# Side-chain swaps in a minibinder against RidA

The target is the enamine deaminase RidA from Pseudomonadota.

Target sequence: MHKTLQPEGWLAPRGYANGIEARGRQIYVGGQIGWNGQCKFESDDLVQQIFQALRNIHDVLAVAGAGPEHMVRMTWYLKDKKEYNARLKEIGAAYREVMGKNFPAMTAVQVADLVEDEAKVEIEVTAVIPD

Starting binder sequence: DEDNLDDDAKLDNDAGLNYSAENAVLIAELKQIRRQIAASKRQTRKVLAAVPESDEKMQDELYDRLAALHKSRSYVKAAIQRLKQ

Predicted structure:
């Protein structure tokens, strides 16, 4: 079982963990953008691309016999942090549908650009299946 | 619906794959289950859209159901992939 790391007296995080300690079989999910398994973008909408990227991550984890409960780290690379911040409710709903109540250690940052021109988000995950 | 149009087309691209007749039967059965899960997710989303946002308990339960259905869908997709190898 993973351990959530929270310093005493810190405010409770909402929708993420400040740290996760884990031991076991390590799974590294490459950065997923909002295209389908045939590398085609079906939407130019940020939330729809987030939905697709999260589904891609879930699918990759499942190949290893892992699920969202095994995620320890999740990093979001954003083209436009202002749109992200303006749509947190929709993004949270997408997250809850795909990942449930599983909130790993997280980072979200705006980047200058993503490699694929149509991509608005890229999400990278590390997971650990306990020994 | 995103679950219907795109996922089925991608998972059903079997060109160049060689697997047993027994596995082909199992794959067909799993593909039917995958379609049923997609339909259940669509229906759950429709029900969720009709639930007032103030009904936090019902909202939470429906999101938990969506997450459980999504996990089942991912498991089925991975099982299909394994049988094709």
């Amino acid at each position: 079982m993973h351990k959530t790391l929270q310093p005493e007296g810190w405010l409770a995080p909402r929708g993420y963990a400040n740290g996760i300690e884990a031991r076991g079989r390590q799974i590294y999910v490459g950065g997923q953008i909002g295209w389908n398994g045939q590398c085609k973008f079906e939407s130019d909408d940020l939330v729809q691309q987030i939905f697709q990227a999260l589904r891609n991550i879930h699918d990759v984890l499942a190949v290893a016999g892992a699920g969202p409960e095994h995620m320890v780290r999740m990093t979001w690379y954003l083209k436009d942090k202002k749109e992200y911040n303006a749509r947190l409710k929709e993004i949270g709903a997408a997250y809850r549908e795909v990942m449930g109540k599983n909130f790993p250690a997280m980072t979200a940052v705006q980047v200058a650009d993503l490699v694929e021109d149509e991509a608005k988000v890229e999400i990278e995950v590390t997971a650990v299946i306990p020994d | 619906d995103e679950d219907n149009l795109d996922d089925d087309a991608k998972l059903d691209n079997d060109a160049g794959l060689n697997y047993s007749a027994e596995n082909a039967v199992l794959i067909a059965e799993l593909k039917q289950i995958r379609r049923q899960i997609a339909a259940s997710k669509r229906q759950t989303r429709k029900v969720l859209a009709a639930v007032p946002e103030s009904d936090e308990k019902m909202q939470d339960e429906l999101y938990d159901r969506l997450a459980a259905l999504h996990k089942s869908r991912s498991y089925v997709k991975a099982a299909i992939q394994r049988l094709k190898q």

All structures and outcomes here are computed predictions rather than measurements, and real binding may differ.

## Helix 3 and the loop before it

Change: K77R. Predicted effect on the binder's hold on the target: neither tighter nor looser. On binder helix 3, K77 forms a salt bridge with target D59, and arginine keeps it, so either positive side chain seems to serve. Elsewhere, binder E2 stops resting against target R55. The starting design remains the running best.

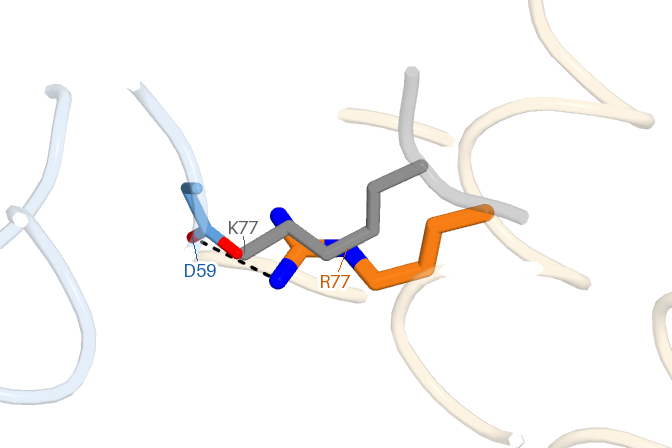
K77R beside target D59, with the old side chain in gray, the new one in orange and the target residue in blue. In every panel, a dashed line is a polar contact in that particular model; the discussion ignores those that don't recur across predictions.

In this binder, E53P/D64P is predicted to reduce binding. Loop residue E53 loses its salt bridge to target K89, and helix 3 residue D64 loses its bridges to target R96 and K101. Neither proline makes a lasting contact, and binder D60 also lets go of target K101. New contacts with target E97 and F51 apparently fail to compensate. Lost charge pairing and a proline within a helix are both plausible causes, but neither swap is tested alone. Both are dropped.

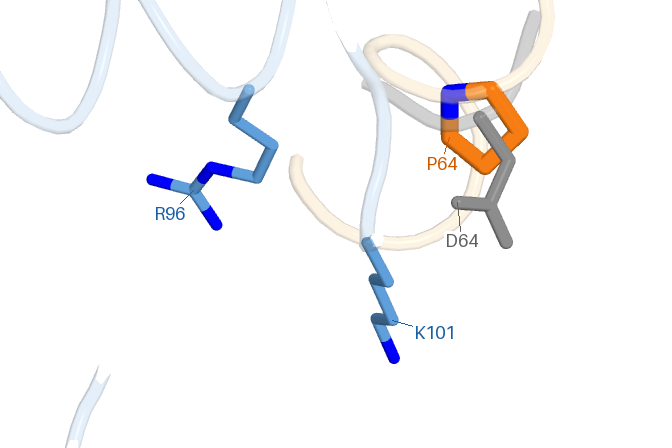
D64P with target R96 and K101.

S74Y/A78M is neutral for predicted binding. On helix 3, S74 gives up a hydrogen bond to target H58, while the tyrosine lies against target H58, D59 and A62. Binder A78 only grazes target A62, and methionine finds no steady partner. The binder shifts, its D7 replaces its E2 at target R55, and its K71 loses a salt bridge to target E69. Gains and losses may cancel, and the pair is not kept.

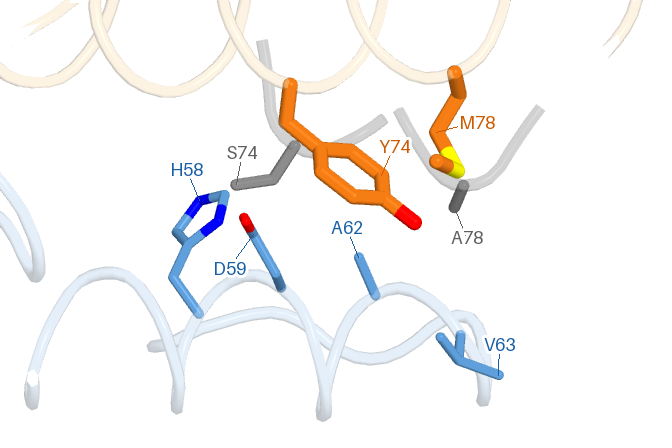
S74Y/A78M with target H58, D59, A62 and V63.

## Charged positions across the three helices

With E2D, the binder is expected to bind the target much as before. On helix 1, E2 both lies against target R55 and forms a salt bridge with it. The shorter aspartate still touches R55 but loses the bridge, which suggests that this pairing adds little. The running best keeps E2.

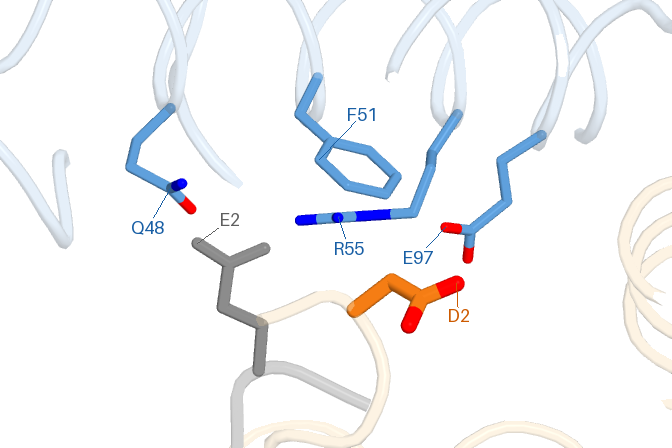
E2D with target Q48, F51, R55 and E97.

Note on K31R: predicted binding stays put. Neither lysine nor arginine at this helix 2 position keeps in contact with the target, and the charge is unchanged. The swap is not carried forward.

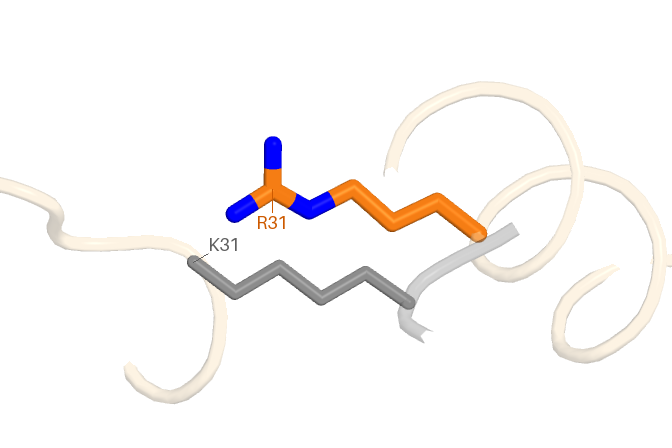
K31R, with no target residue near enough to draw.

Change: R45P/D60A. Predicted effect on the binder's hold: far looser. In the running best, R45 on helix 2 pairs with target E97, and D60 on helix 3 pairs with target R96 and K101. The new design cannot be placed reliably on the target, so its contacts are unknown. Both charges are gone, and proline, lacking a backbone amide hydrogen, may also disrupt helix 2. The blame cannot be divided between the swaps, and neither is kept.

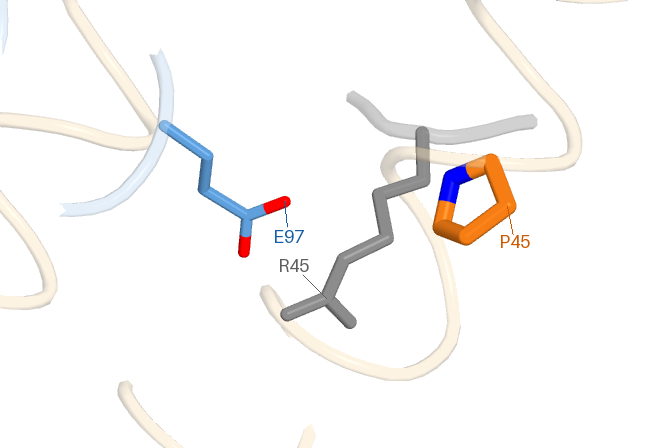
R45P overlaid on the earlier design's pose, with target E97.

In this binder, R73E greatly boosts predicted binding. On helix 3, R73 forms a salt bridge with target D59, whereas the glutamate has no steady target partner. The binder settles differently: its Y63 now leans on target E97, and its A67 makes a backbone-to-backbone hydrogen bond with that residue. Binder E2 leaves target R55, binder D64 parts from target K101, and binder K41 comes near the like charge of R55. The contacts at position 73 do not explain the gain, though releasing the arginine may let helix 3 seat better around E97. The R73E design becomes the running best.

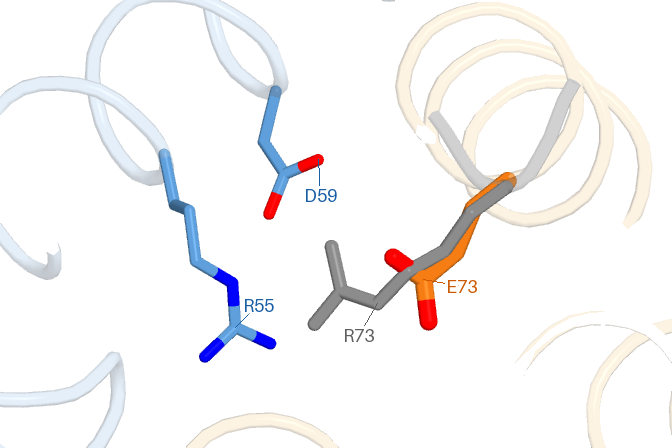
R73E with target R55 and D59.

## Around target H58 and F51

S74N is strongly unfavorable for predicted binding. In the running best, S74 touches target H58 and hydrogen-bonds to target H58 and D59, and asparagine does the same. The binder shifts, however. Its Y63 comes off target E97, its H70 trades target F51 for H58, and its D64 regains target K101. Size alone is a doubtful explanation, since tyrosine is tolerated here in the S74Y/A78M design, albeit without R73E. The altered seating may be the cost. S74 stays.

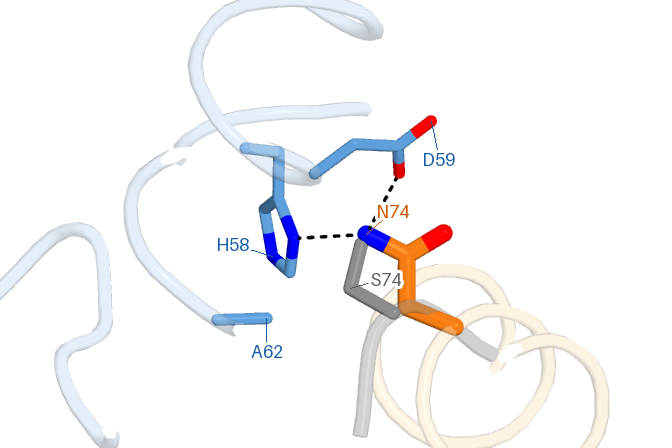
S74N with target H58, D59 and A62.

With K71N, the modelled binder may well bind just as before. On helix 3, K71 lies against target H58 and forms a salt bridge with target E69. Asparagine loses the bridge but stays against H58 and adds a hydrogen bond to it, possibly an even trade. The running best keeps K71.

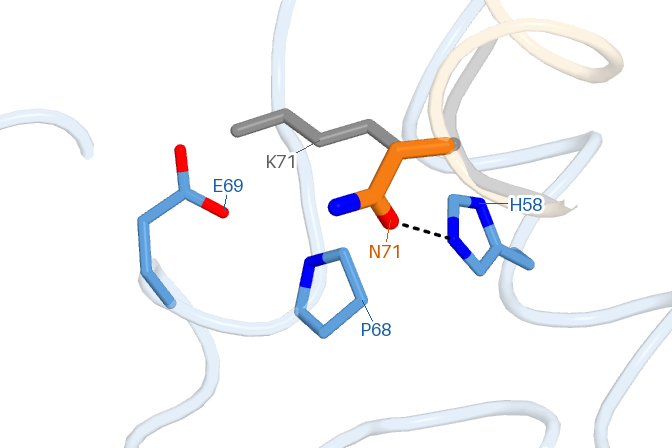
K71N with target H58, P68 and E69.

Note on L5A: computed binding stays put. On helix 1, L5 rests on target F51, and its backbone hydrogen-bonds to target R55. Alanine maintains neither contact, which suggests that they carry little weight. The swap is set aside.

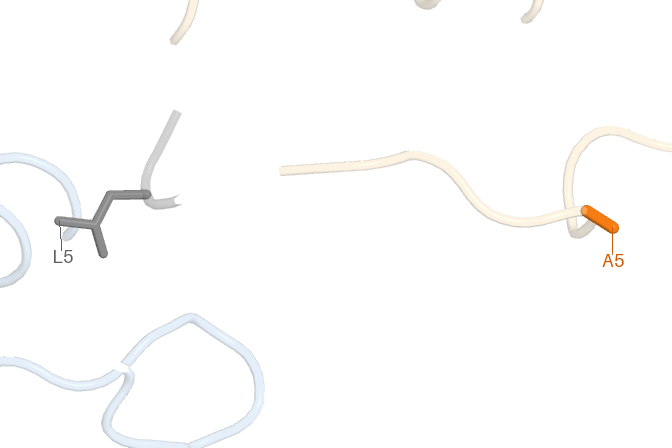
L5A, with the old binder overlaid on the new pose and no target residue near enough to draw.

## The patch around target E97

Change: L66H. Expected effect on the binder's hold: far looser. On helix 3, L66 sits against target E97, and with histidine there the design has no dependable placement. Leucine can cover the nonpolar stem of a glutamate, and a rigid, more polar ring may fit that space poorly or disturb the binder's own packing. L66 stays.

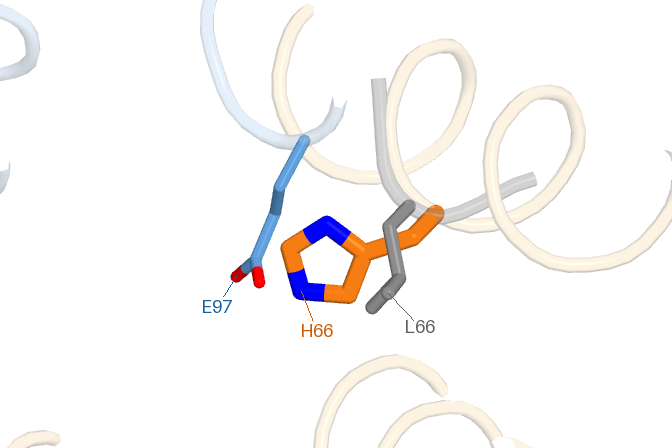
L66H overlaid on the earlier design's pose, with target E97.

In this binder, Y63E/A67K sharply reduces predicted binding. On helix 3, Y63 spreads over target A93, R96 and E97, while A67 hydrogen-bonds to E97 backbone to backbone. No reliable complex emerges for the new design. Glutamate removes the broad ring and would put negative charge near E97, and lysine may be too long for such a close backbone approach. Either swap or both could be responsible, and both are dropped.

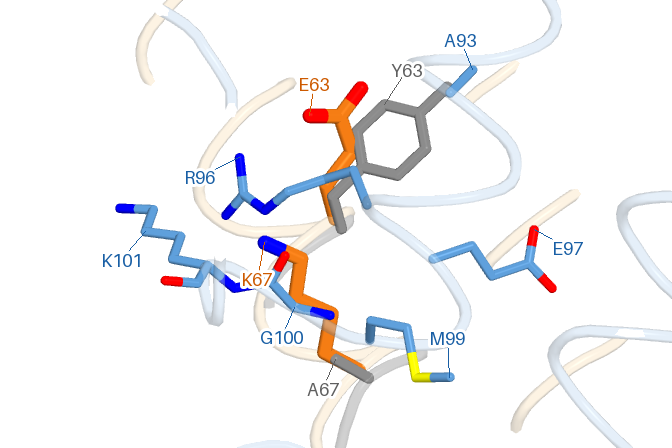
Y63E/A67K overlaid on the earlier design's pose, with target A93, R96, E97, M99, G100 and K101.

## Helix 1 and the interface rim

L11I is neutral for predicted binding. Neither leucine nor isoleucine at this helix 1 position engages the target steadily. The backbone of binder D1 gains a hydrogen bond to target E42, with no evident benefit. The running best is unchanged.

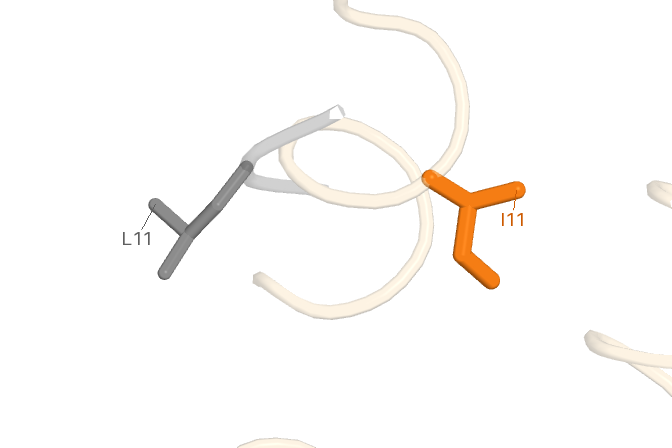
L11I, with the old binder overlaid on the new pose and no target residue within drawing range.

With L5A/K71R, the binder is expected to bind about as avidly as before. Alanine again gives up the contacts of L5 with target F51 and R55. Arginine takes over the role of K71, lying against target H58 and pairing with target E69. Binder K77 also moves away from the like charge of R55. The result agrees with the tolerance both positions show in single swaps, and the pair is not kept.

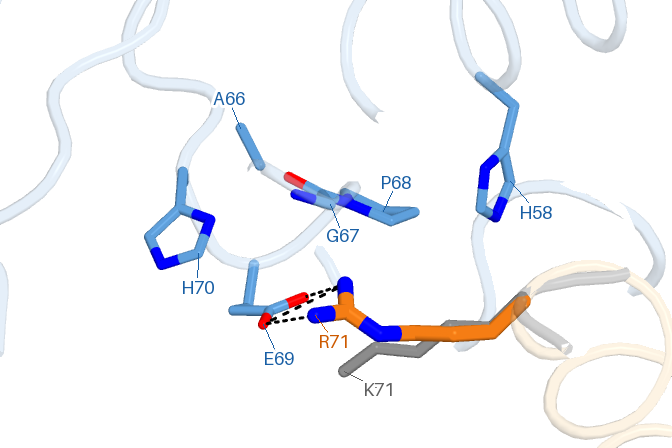
K71R with target residues H58, A66, G67, P68, E69 and H70.

Note on D6Q: predicted binding stays level. On helix 1, D6 only brushes target R55, and glutamine only brushes target E42. Such glancing contacts probably matter little, and D6 stays.

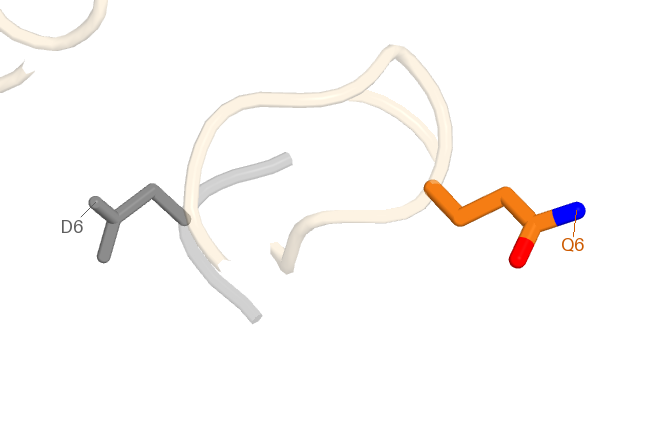
D6Q, with the old binder overlaid on the new pose and no target residue close enough to show.

Change: E2L/K41L. Predicted effect on the binder's hold: tighter. In the running best, E2 on helix 1 has no steady target contact, and K41 on helix 2 lies near the positive target R55. Now L2 nestles against target F51, a natural partner for a nonpolar side chain, while the uncharged L41 just grazes target E97. Added hydrophobic contact, relief of repulsion or both may account for the gain, since neither swap is tested alone. Both are carried forward.

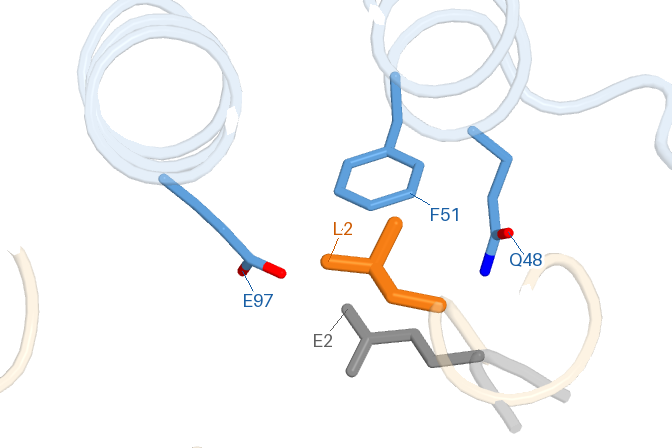
E2L with target Q48, F51 and E97.

## The whole interface

The best design of the series is E2L/K41L/R73E. It ranks far above the start in predicted binding, and its interface is modelled with confidence.

Final binder sequence: DLDNLDDDAKLDNDAGLNYSAENAVLIAELKQIRRQIAASLRQTRKVLAAVPESDEKMQDELYDRLAALHKSESYVKAAIQRLKQ

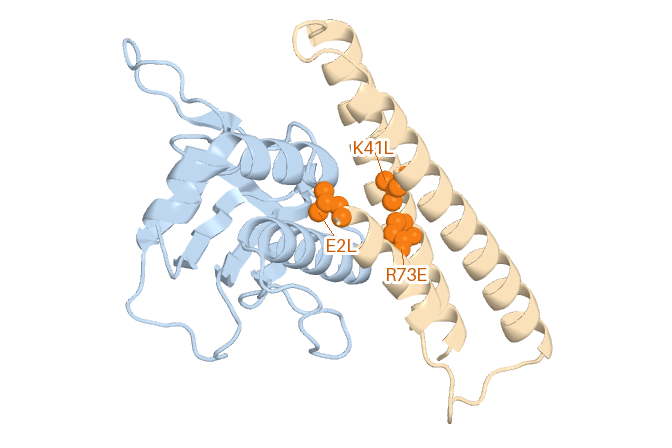
The final complex, with the target in pale blue, the binder in pale orange and the side chains of E2L/K41L/R73E as orange spheres.

The predictions favor a binder whose helix 3 fits closely around target E97, with an aromatic Y63, an aliphatic L66 and a small A67, although Y63 and A67 are tested only together. Further along, binder H70 lies against target F51, R55, E97 and V98, though no swap tests it. The small, polar S74 hydrogen-bonds to target R55, H58 and D59, and is strongly preferred to asparagine.

Complementary charges surround this patch: binder R45 meets target E97, binder E53 meets target K89, and binder D60 and D64 meet target R96, with D60 also reaching target K101. Yet a salt bridge is not always an asset. At binder position 73, the predictions much prefer a glutamate with no steady partner to an arginine paired with target D59. They also favor leucines at binder positions 2 and 41 as a pair, while positions 5, 6, 11, 31, 71 and 77 tolerate the swaps tried.

The predictions argue against histidine at binder position 66, asparagine at 74, the charged pair Y63E/A67K, and combinations that remove salt bridges while putting proline into a helix.